# Antibody variants against a pyridine nucleotide-disulphide oxidoreductase dimerisation domain

The target is a pyridine nucleotide-disulphide oxidoreductase dimerisation domain-containing protein from Actinomycetes: MFTTPELGRVGLSETEALHAGYGIRIATMPVSAIPRARTVGQLDGAWKAVVERGTDRILGAALHGRGSSEVIAVIHMAMLGDVPYQQLRDAVITHPTMAEGLQLLFSDAFLAP

The starting antibody Fv, numbered sequentially along each chain, is: VH: QVQLVQSGAEVKKPGSSVKVSCKASGGTFSTSTFSWVRQAPGQGLEWMGWILVSTGTTNYAQKFQGRVIITADESSNTAYMELNSLKSEDTAVYYCAKLEFVDKKITPDNSIAAMNIWGQGTMVTVSS VL: DIVLTQTPLSLPVSLGDQASISCRSSQSLLLDNGINYLHWYLQKPGQSPKLLIYKASNRLSGVPDRFSGSGSGTDFTLKISRVEAEDLGVYFCSQNAPSGRYTFGAGTKLELK

Predicted complex (target, then binder):
Amino acid sequence: MFTTPELGRVGLSETEALHAGYGIRIATMPVSAIPRARTVGQLDGAWKAVVERGTDRILGAALHGRGSSEVIAVIHMAMLGDVPYQQLRDAVITHPTMAEGLQLLFSDAFLAP
Amino acid sequence: QVQLVQSGAEVKKPGSSVKVSCKASGGTFSTSTFSWVRQAPGQGLEWMGWILVSTGTTNYAQKFQGRVIITADESSNTAYMELNSLKSEDTAVYYCAKLEFVDKKITPDNSIAAMNIWGQGTMVTVSS
Amino acid sequence: DIVLTQTPLSLPVSLGDQASISCRSSQSLLLDNGINYLHWYLQKPGQSPKLLIYKASNRLSGVPDRFSGSGSGTDFTLKISRVEAEDLGVYFCSQNAPSGRYTFGAGTKLELK
């Protein structure tokens, strides 16, 4: 079995955001929580995002797993537009897709208080 | 023992630019955030912006957006602040400051990095 | 940007007096993690600023216990229980919430009568 897990990364890591003086919340979700990942049986990986307290802007994300290099572009565009995380949580994203997982990532289930 | 040593005083003409250096010794430069703060004679402190060295990410105060450029050079452990299109009101002491975690226990939900280490300041005088 | 209004701008004291300095913020500095992102600095004549109090009420290591910070949301106070000569200088409040962008109050000069 030879696979290199896809990695999509943008913005600041948790440590980087803390070093820059931000107050932050962390979202962490296993890829196995995503319906499309379960349907295709590709469950390896995890998604992590860093949210700024007070503004609810996304400061960064690291996505490991199937389709991550494509899904990261959605987060990147949200960051360029200063879109708060709730708009991704509440968006109606096409089902089933890997990008649909962004709704779950930013839900209360995976975004720590 | 982190120390920040800044470049010397400068006298500049209106319309020119100045680039102030801030050399760090001690600590880890590559994971550091450096902030620049200025103080006009007899006035308060004014934050200009910061740079996170590891990513090159900057954050500038709105007042200085478009005129300030903050950079870092890992090979020399030096942060820089460049201010363009100088005016007489830019006459000030310019400080660099390094952000450090001030909490004993670092946790993602409540830790803070603050401007705890300051350089000695660099006087920049803008006059005709 | 968040405006910090300090009062008074000048505070004449005798050594041994109690001193009280106010900082009022144009927006709440209390974020959803229960933390106030307000800090206090002292700048002695001819010196760089020094951090005294972080997160409204926490003394930095080495700061004497005669310094205390209090307040929450938009109203904050720094108190010095018994002023000593080494306490003279200009006190600044500062904030870095929510955007990681700092602002400072105009300063309060603590000086001898």

All structures and effects described here are a model's predictions, and none has been measured.

## 1. VH S111A

What happens when VH S111A removes a hydroxyl from CDR-H3? Predicted binding stays about the same. Serine makes no steady contact, and alanine only grazes the target's L18, so little seems to be gained or lost. The starting design remains the parent sequence.

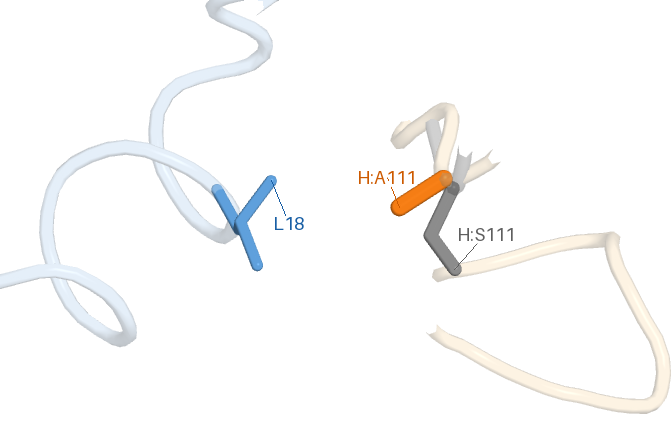
VH S111A near target L18, with the old side chain gray, the new one orange and target residues blue. Here and below, any dashes link polar atoms that lie close in one sampled model; some don't hold up in repeat predictions, and the text doesn't count them.

## 2. VL N33D

How does VL N33D, which adds a negative charge to CDR-L1, fare? It is expected to bind about as well as the parent sequence. Aspartate keeps asparagine's packing against target R53 and adds a salt bridge. VL D32 already pairs with that arginine, which may leave little to gain. The swap is not kept.

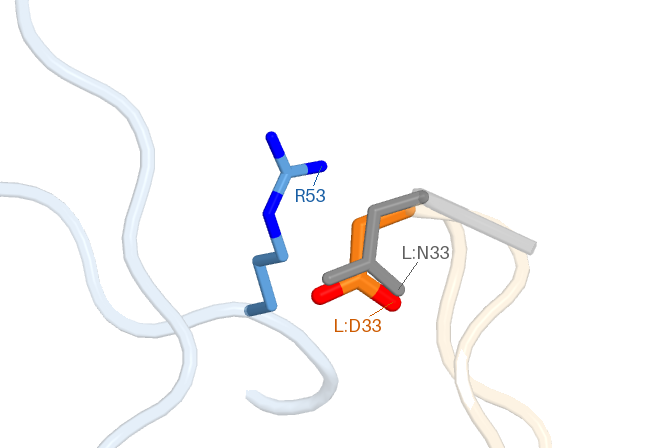
VL N33D beside target R53.

## 3. VL G100R

What does VL G100R do in CDR-L3? It is predicted to weaken binding. Glycine lightly touches target Y22 and E52, whereas the arginine variant cannot be placed with confidence. A long, charged side chain may be hard to fit here, and the swap is dropped.

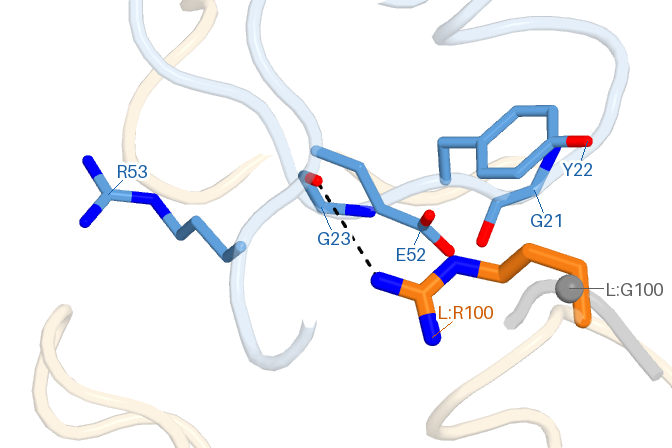
VL G100R with target G21, Y22, G23, E52 and R53.

## 4. VL S99D

What about an acid one position earlier, VL S99D? This variant is expected to be a much weaker binder and is set aside. Serine's backbone hydrogen-bonds to E52 on a target strand, but aspartate leaves the model without a reliable pose. Repulsion from that glutamate is a plausible cause.

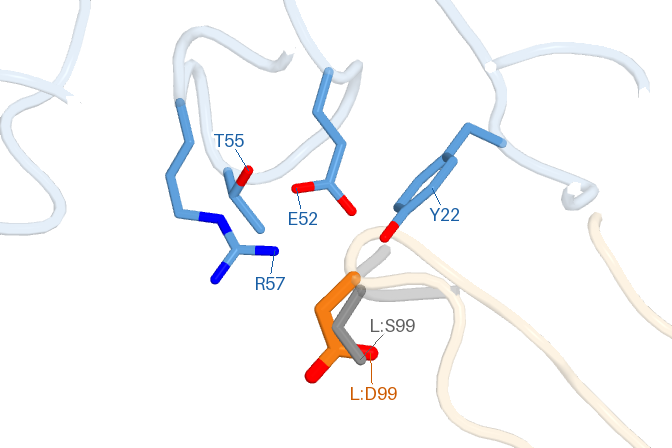
VL S99D laid onto the earlier design's pose, with target Y22, E52, T55 and R57.

## 5. VL S99R

And the opposite charge, VL S99R? This swap is predicted to strengthen binding. Arginine retains the backbone hydrogen bond to target E52, packs against R57 and reaches D82 to form a salt bridge. The backbone of VL G100 now bonds to E52 too. These gains apparently outweigh the like charge of target R57, and the variant becomes the parent sequence.

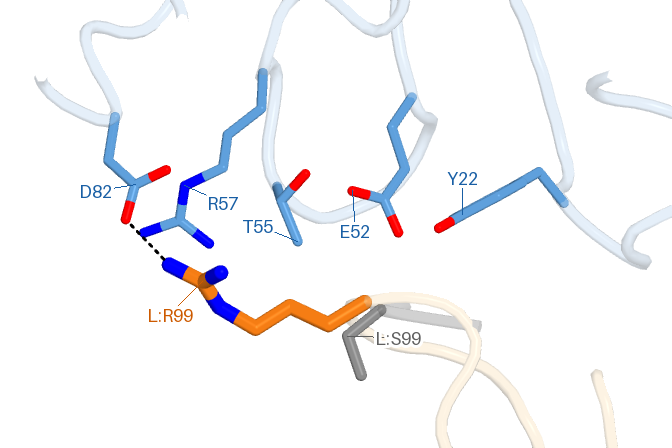
VL S99R among target Y22, E52, T55, R57 and D82.

## 6. VL G100S

How does a small side chain, VL G100S, do next to that arginine? The prediction is much weaker binding, so glycine stays. Its backbone bonds to target E52, while the serine variant has no dependable pose. Glycine permits unusual backbone angles, which the loop may rely on in this sequence.

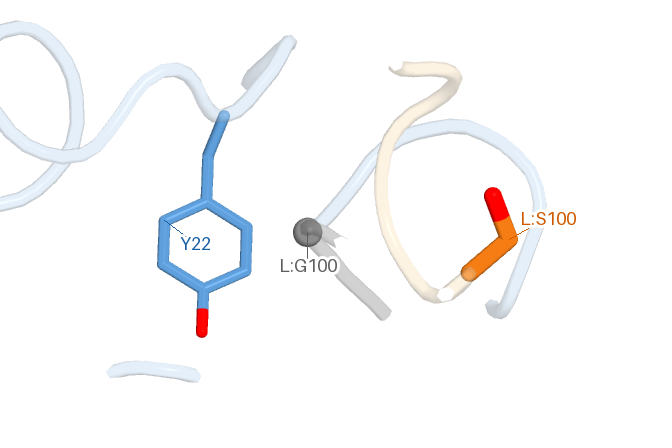
VL G100S laid onto the earlier design's pose, beside target Y22.

## 7. VL Y37F

What follows when VL Y37F takes a hydroxyl off a CDR-L1 ring? The variant is expected to be a stronger binder. Tyrosine rests against G23 in a target loop, and phenylalanine rests against both G23 and Y22. A wholly nonpolar ring probably settles more closely there. The swap joins the parent sequence.

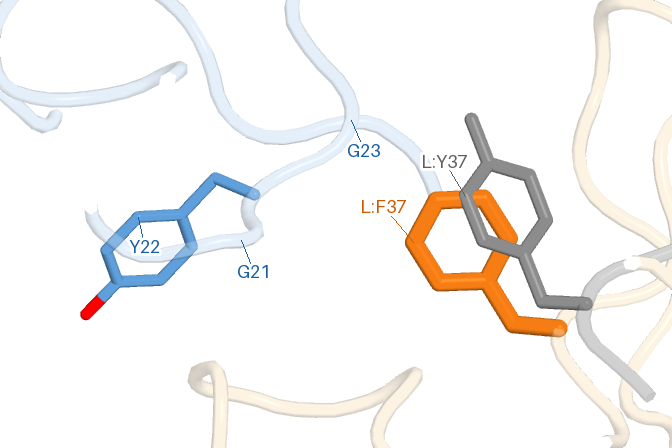
VL Y37F against target G21, Y22 and G23.

## 8. VL G100S

With VL F37 in place, what does VL G100S do? Again it is predicted to weaken binding greatly, and again it is dropped. Glycine now only brushes target Y22 and E52, and the serine variant's placement is uncertain. Such light contacts do not explain the loss, though loop shape might.

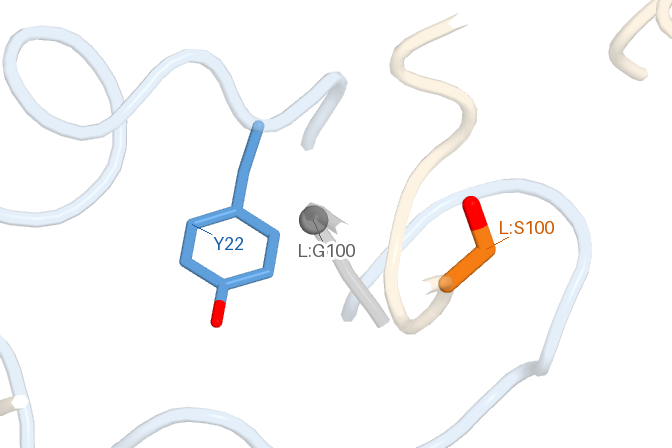
VL G100S near target Y22, laid onto the earlier design's pose.

## 9. VH T31D with VL L31Y, N33D and F37Y

What comes of combining VH T31D in CDR-H1 with VL L31Y, N33D and F37Y in CDR-L1? A far weaker binder is expected, and none is kept.

VH D31 preserves the backbone bond to target H19 and adds packing there, while VL D33 adds a salt bridge to R53. However, VL Y31 lies against G54 instead of R53, VL Y37 gives up Y22, and VH T55 loses E16. Undoing the favorable Y37F probably contributes, but the blame cannot be apportioned.

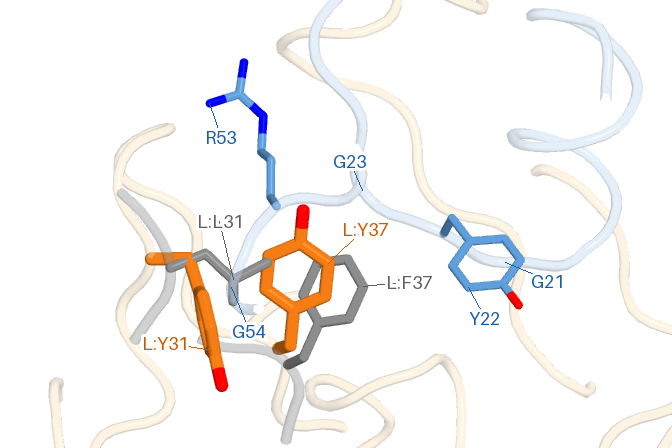
VL F37Y and L31Y with target G21, Y22, G23, R53 and G54.

## 10. VH F101Y

What does an added hydroxyl in CDR-H3, VH F101Y, bring? Binding is predicted to weaken. Both rings pack against L18 and H19 on a target helix, and tyrosine also hydrogen-bonds to their backbone. Yet VH L99 loses its packing on target A20, and VH A113 on H19. The new bonds seem to come at the expense of the surrounding fit, so phenylalanine stays.

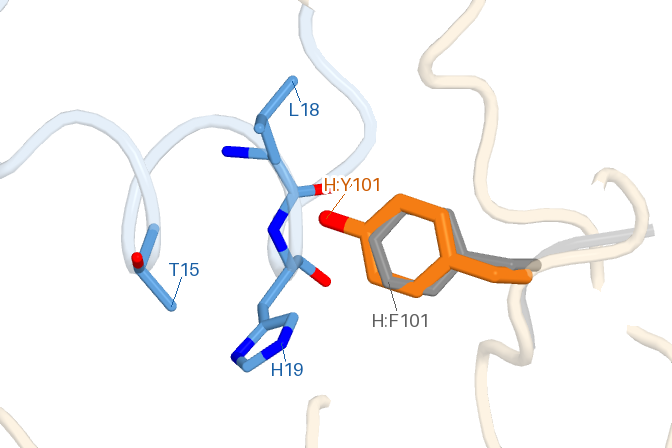
VH F101Y beside target T15, L18 and H19.

## 11. VH T31Y, T55H and F101Y with VL N33A

How do VH T31Y, T55H and F101Y fare together with VL N33A? They are predicted to weaken binding sharply and are discarded. In the parent sequence, VH T31 bonds to target H19, VH T55 packs on E16, VH F101 on L18 and H19, and VL N33 on R53. The variant yields no trustworthy pose. F101Y is unfavorable alone, but the others' shares are unknown.

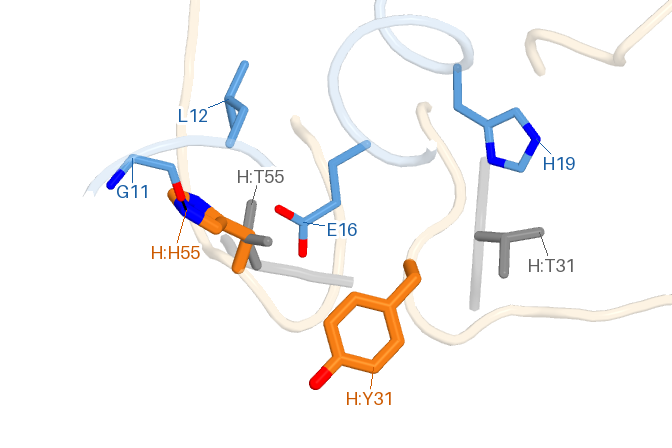
VH T55H and T31Y with target G11, L12, E16 and H19.

## 12. VL P98Q

What if VL P98Q replaces a proline in CDR-L3? The result is expected to be a stronger binder. Proline only skims target E52 and T55, whereas glutamine packs against T55. Its longer, flexible side chain probably reaches that polar loop more easily. This becomes the parent sequence.

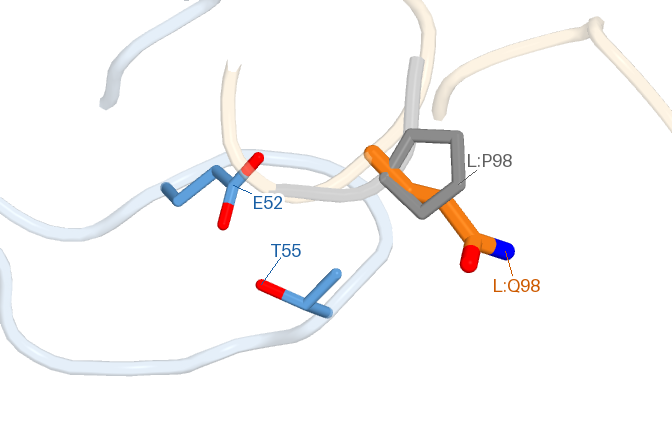
VL P98Q near target E52 and T55.

## 13. VH T31S

Does the methyl group removed by VH T31S matter? Predicted binding is essentially unchanged. Both residues hydrogen-bond to target H19 through their backbone, which presumably makes the methyl dispensable. Threonine is retained.

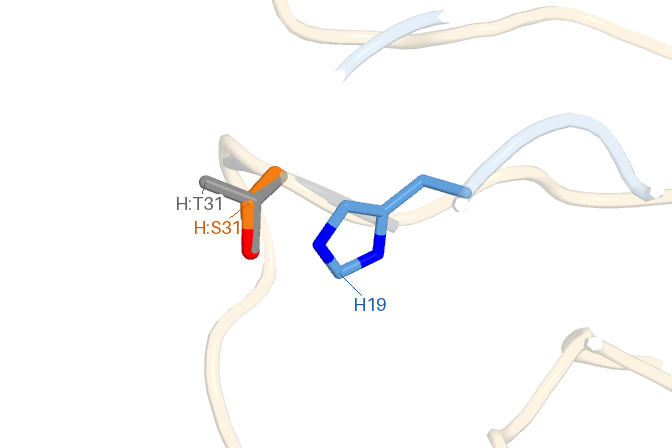
VH T31S beside target H19.

## 14. VL N33Q

What does lengthening an amide with VL N33Q do? It is predicted to weaken binding and is not adopted. Asparagine packs against target R53, but glutamine makes only glancing contact with R53 and P113. Since aspartate also preserves the packing, length seems to matter more here than charge.

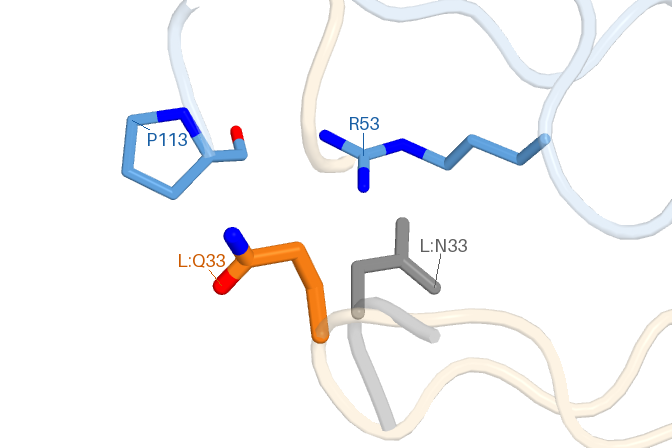
VL N33Q with target R53 and P113.

## 15. VH T57K, I106P and P108H with VL G100S

What happens when VH T57K in CDR-H2 and VH I106P and P108H in CDR-H3 accompany VL G100S? The variant is expected to be a stronger binder and becomes the parent sequence.

VH K57 packs against target L12, which threonine hardly reaches. VH H108 packs against and hydrogen-bonds to E14, replacing proline's faint contacts with E14, L18, I24 and I26. Neither residue at VH 106 holds a steady contact. VL S100 bonds to the backbone of target A20 and packs against Y22, more than glycine manages, although VH L99 loses A20.

No single swap can take the credit. Serine's different showing here suggests that its fit depends on its surroundings, perhaps including the Q98 now in the same loop.

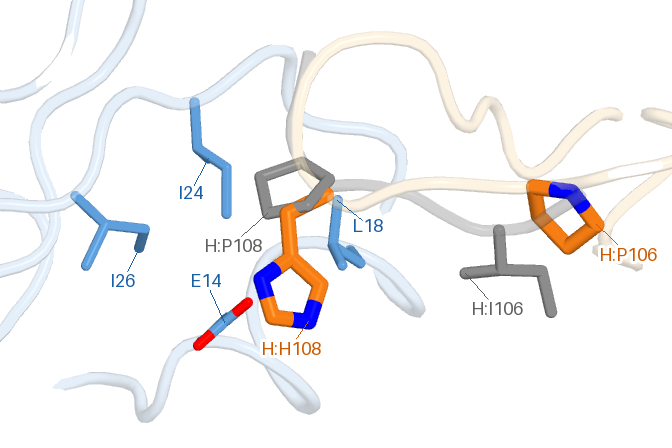
VH P108H and I106P with target E14, L18, I24 and I26.

## 16. VL R99D

What does reversing a charge with VL R99D do? Much weaker binding is predicted, so arginine stays. Its backbone bond to target E52 and salt bridge to D82 disappear, and aspartate merely grazes L18. The pose shifts, and VH H108 loses its bond to E14. As with S99D, an acid seems ill suited to the neighborhood of E52 and D82.

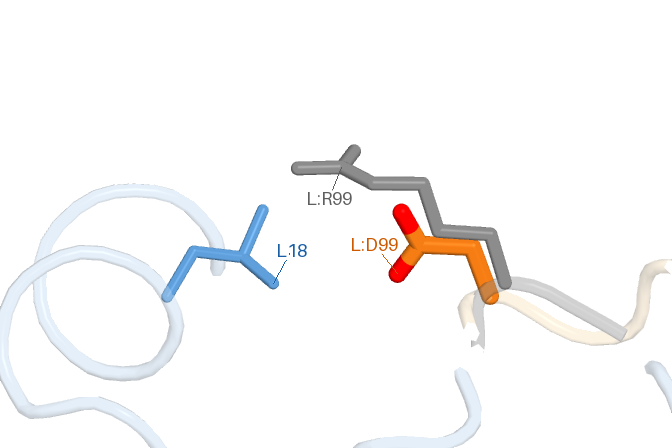
VL R99D near target L18, with the old binder laid onto the new pose.

## What this target wants

The best design is variant 15, which carries VH T57K, I106P and P108H with VL Y37F, P98Q, S99R and G100S. It is expected to be a much stronger binder than the starting design, and its interface is modelled with confidence.

Its sequence is: VH: QVQLVQSGAEVKKPGSSVKVSCKASGGTFSTSTFSWVRQAPGQGLEWMGWILVSTGKTNYAQKFQGRVIITADESSNTAYMELNSLKSEDTAVYYCAKLEFVDKKPTHDNSIAAMNIWGQGTMVTVSS VL: DIVLTQTPLSLPVSLGDQASISCRSSQSLLLDNGINFLHWYLQKPGQSPKLLIYKASNRLSGVPDRFSGSGSGTDFTLKISRVEAEDLGVYFCSQNAQRSRYTFGAGTKLELK

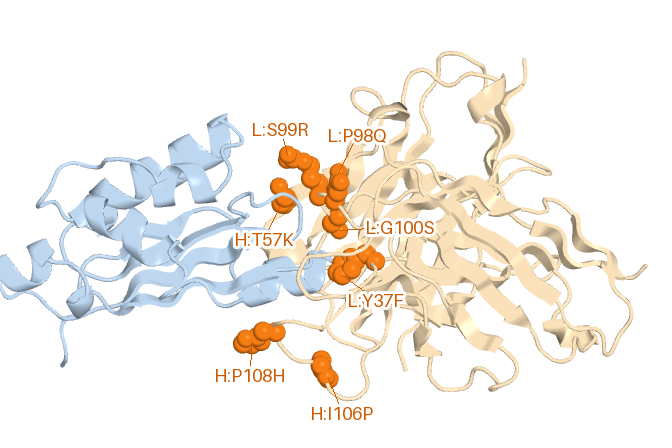
The whole final complex, with the target pale blue, the binder pale orange and side chains that differ from the start as orange spheres.

Along the target's helix, the predictions favor phenylalanine at VH 101 against L18 and H19, and a small residue at VH 31 whose backbone bonds to H19. VH T33 also bonds to H19, VH W50 covers target A20 and Y22, and VH L52 and T55 meet E16. VH H108 at target E14 and VH K57 at L12 are supported only as part of a combination.

Along the target's loops, they favor phenylalanine at VL 37 against Y22 and G23, glutamine at VL 98 against T55, and arginine at VL 99 reaching D82. VL N96 bonds to the target's G21 backbone. Target R53 is held by VL L31, the acidic VL D32 and a short asparagine or aspartate at VL 33.

The predictions disfavor aspartate at VL 99, arginine at VL 100, glutamine at VL 33, and tyrosine in place of either phenylalanine. Serine at VL 100 is favorable only in the company it has in variant 15. An extra hydrogen bond or salt bridge is no guarantee of stronger predicted binding, especially when nearby packing is lost.